Side-chain preferences of a minibinder against methionine aminopeptidase

The starting design is a 64-residue minibinder that meets its target, a methionine aminopeptidase from the Parcubacteria group, mainly through its C-terminal tail and the beginning of its second helix. All structures and binding effects described here come from computation, not experiment.

Target sequence: MIAKTKKEIDILREGGRRLATHLQELSKMVKPGVTAHELEEKARAMVERDGDTPAFLHYRDSRAGDPYPSALCVSINDVIVHSPASENGGVIAEGDVVSLDFGIKHKGFYTDHAVTLIAGKKRDPKDEQMVKATYEATEAGIAAARLGNTTGDIGEAVEKVAKKYGLGFPKNLSGHGVGKKVHEEPHVPNYRDPRFDEPLEEGLVIAIEPMFARGSGDLYVDDDGHSYRTKDGSRTAHVEHTIIVTKNGPEILTKV

Starting design: GLKTVRISLEDFNKAGGMKLSYDETVALAREVDGSDDPDIEYILEVYDKDDNLKYRFVLIMVKV

Predicted complex (target, then binder):
């Protein structure tokens, strides 16, 4: 969306703050032996307590397809995004790379946020480097999200970090506009692509979401019809912020 | 724009079928078209022996 009024921006700020608080609480629960179902139940309880609505539950794009069956995405290891937490019998294991992706509707407006962490204490240093690189790429993409730039400049900033660390990324997945709906125009690419080179306007609300893999980043859709999984079985990380473009540069909405 | 290309179900399954990745499906669509142009986006349509449409893959960027 293009947020035009102080009232709209203040609602987005509060929604983003609530969502970031929820992901901090969920992150504290990520330990060996915890199930994706336990995380889903907690996510639903926190949103209901605050009088908000889960953004992803029953969500469908305008295309024919099944509605998303969960409030929370819990994507582990070689699953990069969209693994539905209520439908997976997944149990978090020692050293798992766990991505939590969540969205809420607060007073009519949506925000979207994802964090990645490694469960337990026995951690592969290469997984730690990938997770660090994914956060660095998100910061770089956000820093590029200023007036006078385009969505292509965001994609280039993210891509440079992937190349710096020798990480792969999917060619068919992007960030997006957000605010009045979960997914809106424009596409926000994670690499320089001439097809997706839209000017950044004051008040534009977008999700910037780098997705890295320790392999090629080539994906297929799992048998559940929702989860994106690496073809080569390589481990992955996903980080996302909702931001607003201001006269003074980008502002992160999904922060405490 | 999107360019529609057609493959038989038999040839689709020989190439890997529903287990094809995104990049593999794009490569298959380019092979069917006979084009190396990286700027062409495809719709890959899969037809059975009776000319019924079985699968349709719109090979575009997806918002996630």
């Amino acid at each position: 969306m293009i947020a035009k009024t102080k009232k709209e921006i203040d609602i987005l700020r509060e929604g983003g703050r609530r969502l970031a608080t929820h992901l901090q609480e969920l992150s504290k629960m990520v330990k060996p032996g915890v199930t994706a179902h336990e995380l889903e139940e907690k996510a639903r309880a926190m949103v209901e307590r605050d009088g908000d609505t889960p953004a992803f539950l029953h969500y469908r794009d305008s295309r024919a397809g099944d509605p998303y069956p969960s409030a929370l995405c819990v994507s582990i290891n070689d699953v990069i995004v969209h693994s539905p937490a209520s439908e997976n019998g997944g149990v978090i294991a020692e050293g798992d790379v766990v991505s939590l992706d969540f969205g809420i509707k607060h007073k009519g407006f949506y925000t979207d946020h994802a964090v990645t962490l490694i469960a337990g204490k026995k951690r592969d240093p290469k997984d730690e480097q990938m997770v660090k690189a994914t956060y660095e790429a998100t910061e770089a993409g956000i820093a590029a999200a200023r007036l006078g730039n385009t969505t292509g400049d965001i994609g280039e900033a993210v891509e440079k970090v992937a190349k710096k660390y020798g990480l792969g990324f999917p060619k068919n997945l992007s960030g997006h506009g957000v605010g009045k709906k979960v997914h809106e125009e424009p596409h926000v690419p994670n690499y320089r692509d001439p097809r997706f080179d839209e000017p950044l306007e004051e008040g534009l609300v977008i999700a910037i979401e780098p997705m890295f893999a320790r392999g090629s980043g080539d994906l297929y859709v799992d048998d559940d019809g929702h989860s994106y999984r690496t073809k080569d079985g390589s481990r992955t990380a996903h980080v996302e912020h909702t931001i607003i473009v201001t006269k003074n540069g980008p502002e992160i909405l999904t922060k405490v | 724009g999107l360019k529609t290309v057609r493959i038989s179900l038999e040839d689709f399954n020989k190439a890997g079928g529903m287990k094809l990745s995104y990049d593999e499906t794009v490569a298959l669509a380019r092979e069917v078209d006979g084009s190396d142009d990286p700027d062409i986006e495809y719709i890959l349509e899969v037809y059975d022996k009776d000319d019924n449409l079985k699968y349709r893959f719109v090979l575009i960027m997806v918002k996630v």

In the tail, binder M61 lies among target K171, N172, L173, S174, H187, Y191 and F196, while binder V62 pairs its backbone with target N172 and S174. Binder K63 forms a salt bridge with target E185, and binder V64 rests against target H82, L173 and M211. At the helix, binder Y22 leans on target N172 and makes a backbone hydrogen bond with target L219. Nearby, binder K19, S21, D23 and E24 engage the patch formed by target D218 and K231. Each variant is compared with its parent, the best design at that point.

Y22->K is expected to hurt binding greatly. The tyrosine ring that lies against target N172 gives way to a flexible, positive side chain, and the variant cannot be placed reliably on the target. Having acidic target D218 nearby does not appear enough to make lysine suitable.

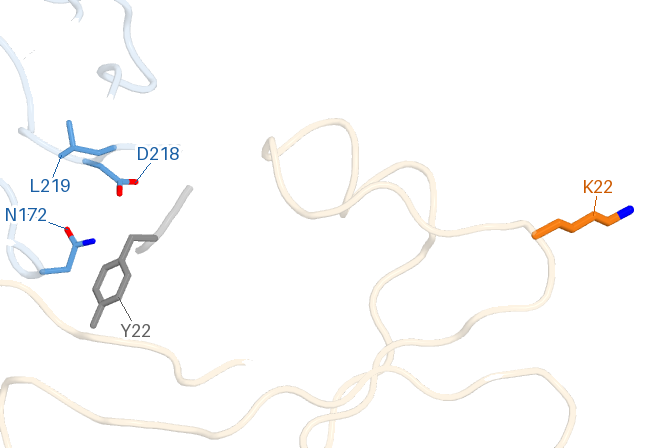
Y22->K overlaid on the parent's pose near target N172, D218 and L219, with the old side chain gray, the new one orange and target residues blue. Throughout, dashed lines are the polar contacts of just the one model drawn; the discussion ignores those that don't recur across predictions.

Y22->R is also expected to hurt badly. Arginine has a flat end group that could in principle stack as a ring does, yet no dependable binding arrangement emerges. Together with lysine, it suggests that positive charge is poorly tolerated here.

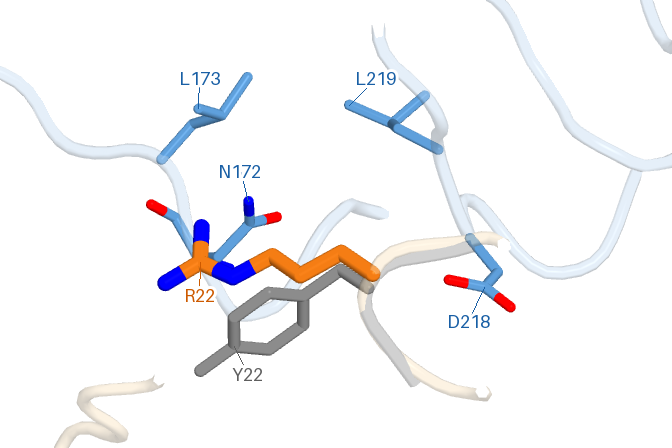
Y22->R overlaid on the parent's pose, with target N172, L173, D218 and L219.

The pair Y22->A + K63->E is expected to hurt severely. Alanine removes the ring beside target N172, and glutamate puts a negative charge where the lysine sits against acidic target E184 and E185. Lost packing and repulsion are both plausible causes, but the binder's placement is uncertain and neither change is tested alone.

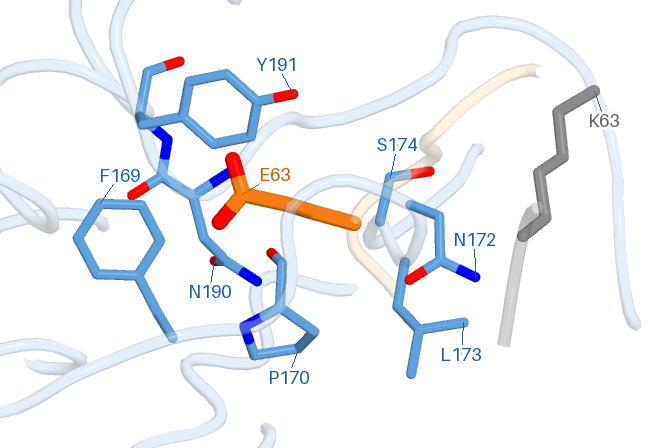
K63->E overlaid on the parent's pose, with target residues including N172, L173, S174 and Y191.

Y22->V is expected to help, and this variant becomes the parent. Valine gives up the contacts with target N172 and L219 and only grazes target D218. The preceding loop also changes its hold: binder K19 and S21 lose their hydrogen bonds to the target, while binder M18 settles against target Y220 and K231 and the backbone of binder L20 bonds to that same lysine. The gain may come from this resettling more than from anything valine touches.

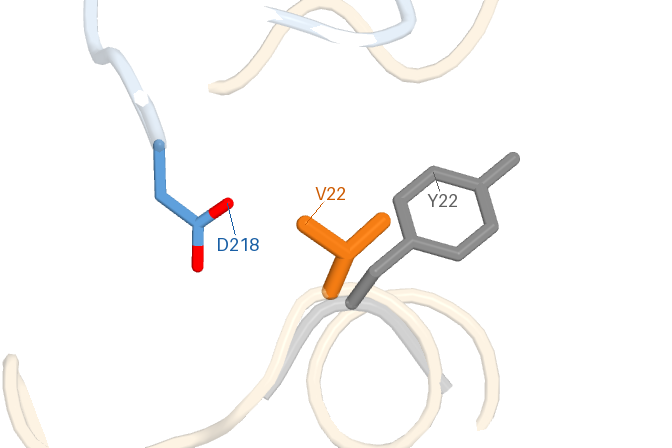
Y22->V beside target D218, with the earlier binder overlaid on the variant's pose.

In the third strand, F57->Y is expected to hurt. Either ring lies against target Y220 and K231, so the contacts do not explain the difference. One possibility is that the added hydroxyl loses access to water without finding a partner.

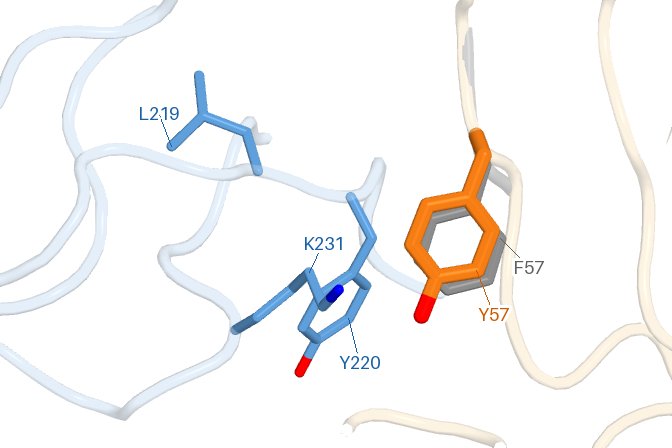
F57->Y with target L219, Y220 and K231.

M18->Q is expected to make little difference, and methionine stays. Glutamine only brushes target Y220 and K231, where methionine sits more closely. That close packing therefore seems dispensable, and is unlikely to account by itself for the gain from Y22->V.

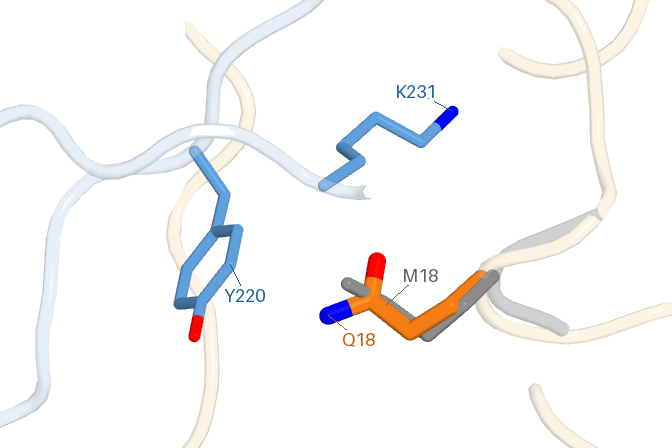
M18->Q with target Y220 and K231.

At the same position, M18->Y is expected to hurt a great deal. The variant has no trustworthy placement from which to read new contacts. Since flexible methionine and glutamine are both accepted, a broad, rigid ring may fit poorly beside target Y220 and K231.

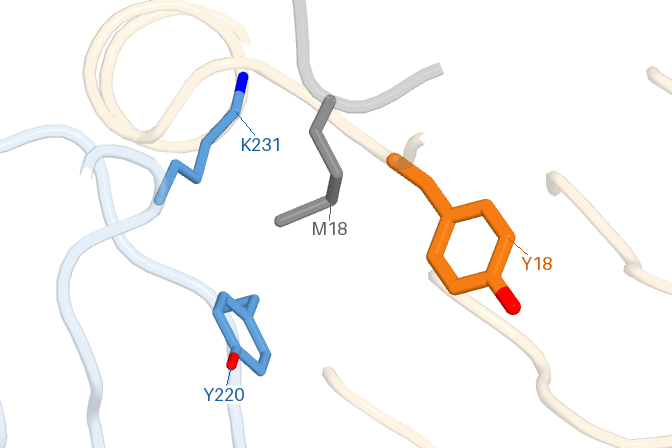
M18->Y overlaid on the parent's pose, with target Y220 and K231.

I60->F, at the base of the tail, is expected to help and is carried forward. Isoleucine rests on target R63, whereas phenylalanine leaves it and makes only glancing contact with target N172. These contacts offer no clear reason for the improvement.

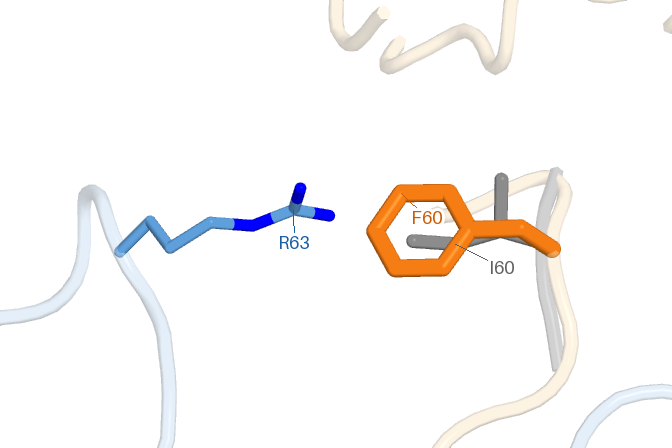
I60->F with target R63.

V58->Y is expected to hurt. This third-strand position keeps its backbone hydrogen bond to target N172, and the larger ring reaches target A64, V221 and Y228. The added contact brings no net benefit, perhaps because accommodating the ring disturbs how the strand sits.

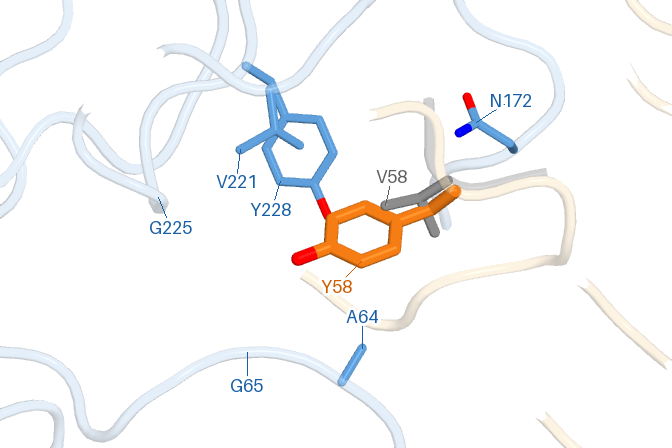
V58->Y with target residues including A64, N172, V221 and Y228.

At the tip of the tail, V64->F is expected to hurt as well. Phenylalanine retains the packing with target H82 and L173 and the backbone pairing with target S174, but trades target M211 for V81 and Y228. Its backbone also bonds to target H176 and H183 in place of H82. The bulkier group seems to shift the chain end out of a position that suits valine.

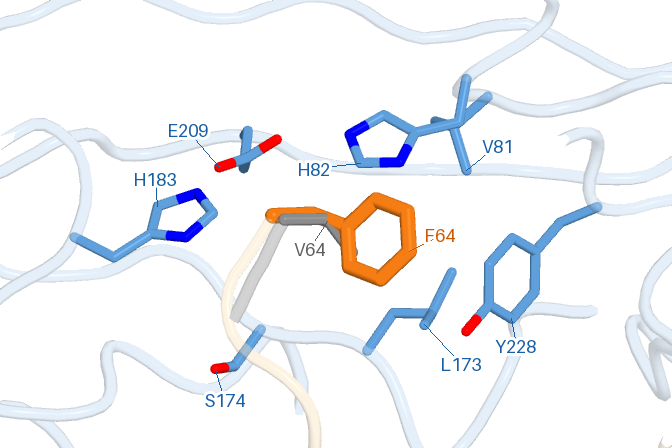
V64->F with target V81, H82, L173, S174, H183, E209 and Y228.

T25->D, in the second helix, is expected to hurt sharply. Threonine only skims target K231, and although aspartate might look like a salt-bridge partner for it, the variant finds no reliable seat. Aspartate may be too short, or may crowd negative charge next to binder D23 and E24.

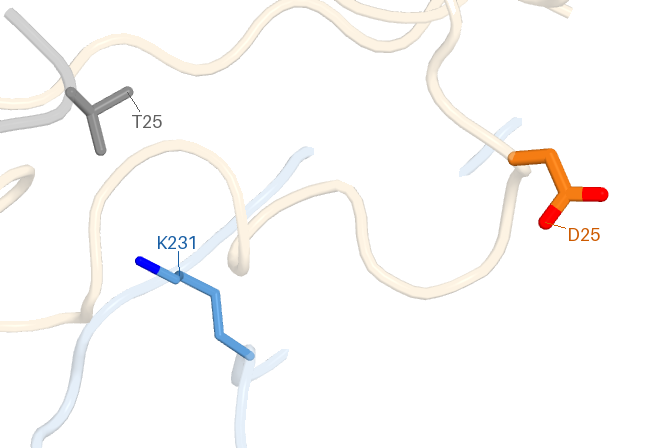
T25->D overlaid on the parent's pose, with target K231.

With K63->R, binding is expected to stay about the same, so the parent keeps lysine. Arginine lies against the same target residues, H176, H183, E184, E185 and H187, but exchanges the salt bridge to target E185 for a hydrogen bond to the backbone of target E184. Either long, positive side chain appears to suit this acidic loop.

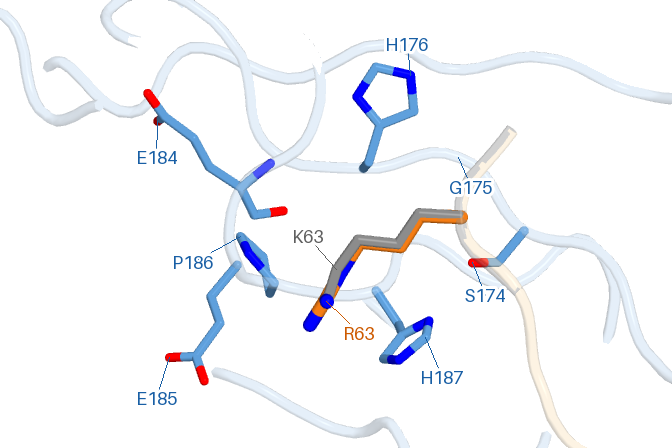
Binder K63->R with target residues including H176, E184, E185 and H187.

L2->E, in the first strand, is expected to hurt heavily. Leucine contacts target R63 in the parent, while the glutamate variant cannot be positioned with confidence. Simple charge pairing would suggest the opposite outcome, and the cause is unclear.

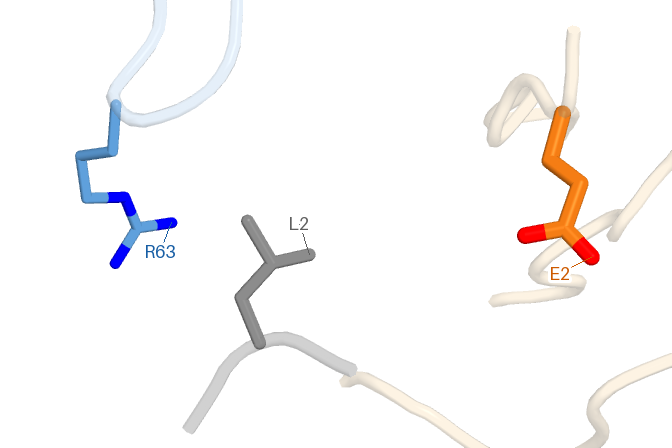
L2->E overlaid on the parent's pose, with target R63.

Together, V22->F + T25->Q are expected to help, and both pass into the parent. Where valine hardly reaches the target, phenylalanine lies against target K171 and N172 and bonds through its backbone to target D218. Glutamine, longer than threonine and uncharged, forms a hydrogen bond with target K231. Both plausibly secure the helix, but their contributions cannot be separated.

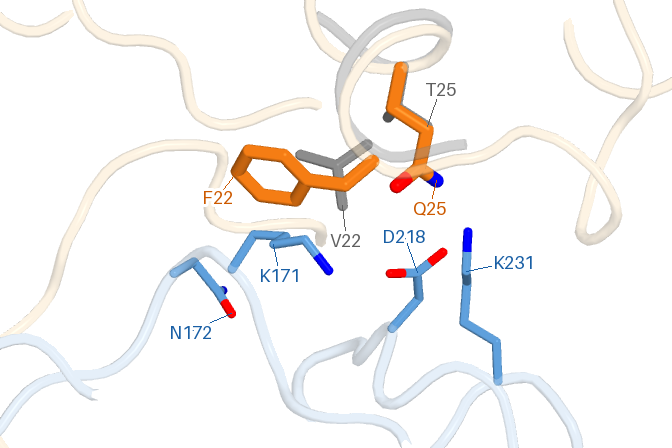
V22->F + T25->Q with target K171, N172, D218 and K231.

L2->K is expected to leave binding essentially unchanged, and is not kept. In this parent leucine is only just in reach of target R63, and lysine makes no lasting contact. Leucine thus seems unnecessary here, and the earlier loss may be particular to glutamate or to that earlier parent.

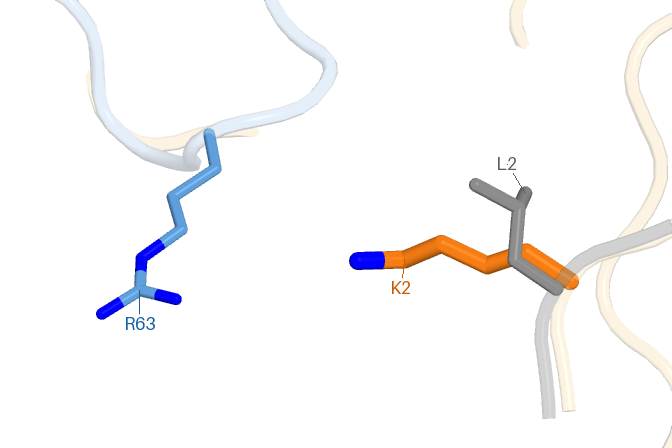
L2->K with target R63.

F22->N is expected to hurt greatly. Asparagine keeps the contact with target N172 and the backbone bond to target D218, and adds hydrogen bonds to target N172 and L219, but it loses the packing against target K171. The new bonds apparently cannot replace a nonpolar surface. That reading also fits the poor showing of lysine and arginine and the advantage of valine over tyrosine.

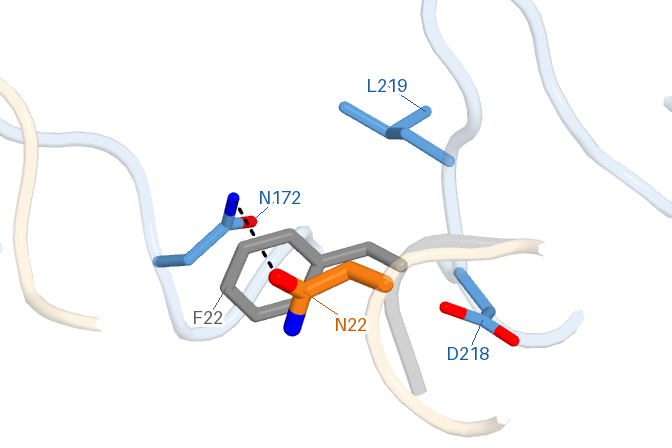
F22->N with target N172, D218 and L219, the parent overlaid on the variant's pose.

The best design overall carries Y22->F + T25->Q + I60->F, with position 22 reached by way of valine. It is predicted to bind far better than the starting design, and its interface is modelled with confidence.

Final design: GLKTVRISLEDFNKAGGMKLSFDEQVALAREVDGSDDPDIEYILEVYDKDDNLKYRFVLFMVKV

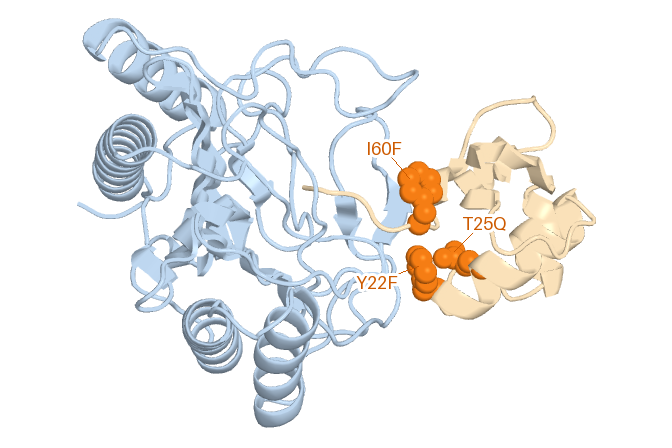
The whole final complex, with the target pale blue, the binder pale orange and side chains that differ from the start as orange spheres.

The predictions favor a binder whose tail pairs its backbone with target N172 and S174. In that tail, binder M61 is extensively packed, though no substitute is tested. Binder position 63 suits lysine or arginine beside target E184 and E185, position 64 prefers compact valine to phenylalanine, and position 60 prefers phenylalanine to isoleucine. The binder's third strand adds backbone bonds from R56 and V58 to target V221 and N172, and lays binder Y55 and F57 against target Y220.

At the binder's helix, the favored combination is a nonpolar residue at 22, with phenylalanine against target K171 and N172, and glutamine at 25 reaching target K231. Binder position 18 accepts flexible methionine or glutamine. The predictions argue against lysine, arginine or asparagine at binder position 22, tyrosine at 18, 57 or 58, aspartate at 25 and glutamate at 2, even where an extra hydrogen bond, a larger contact surface or a nearby opposite charge makes the change look attractive.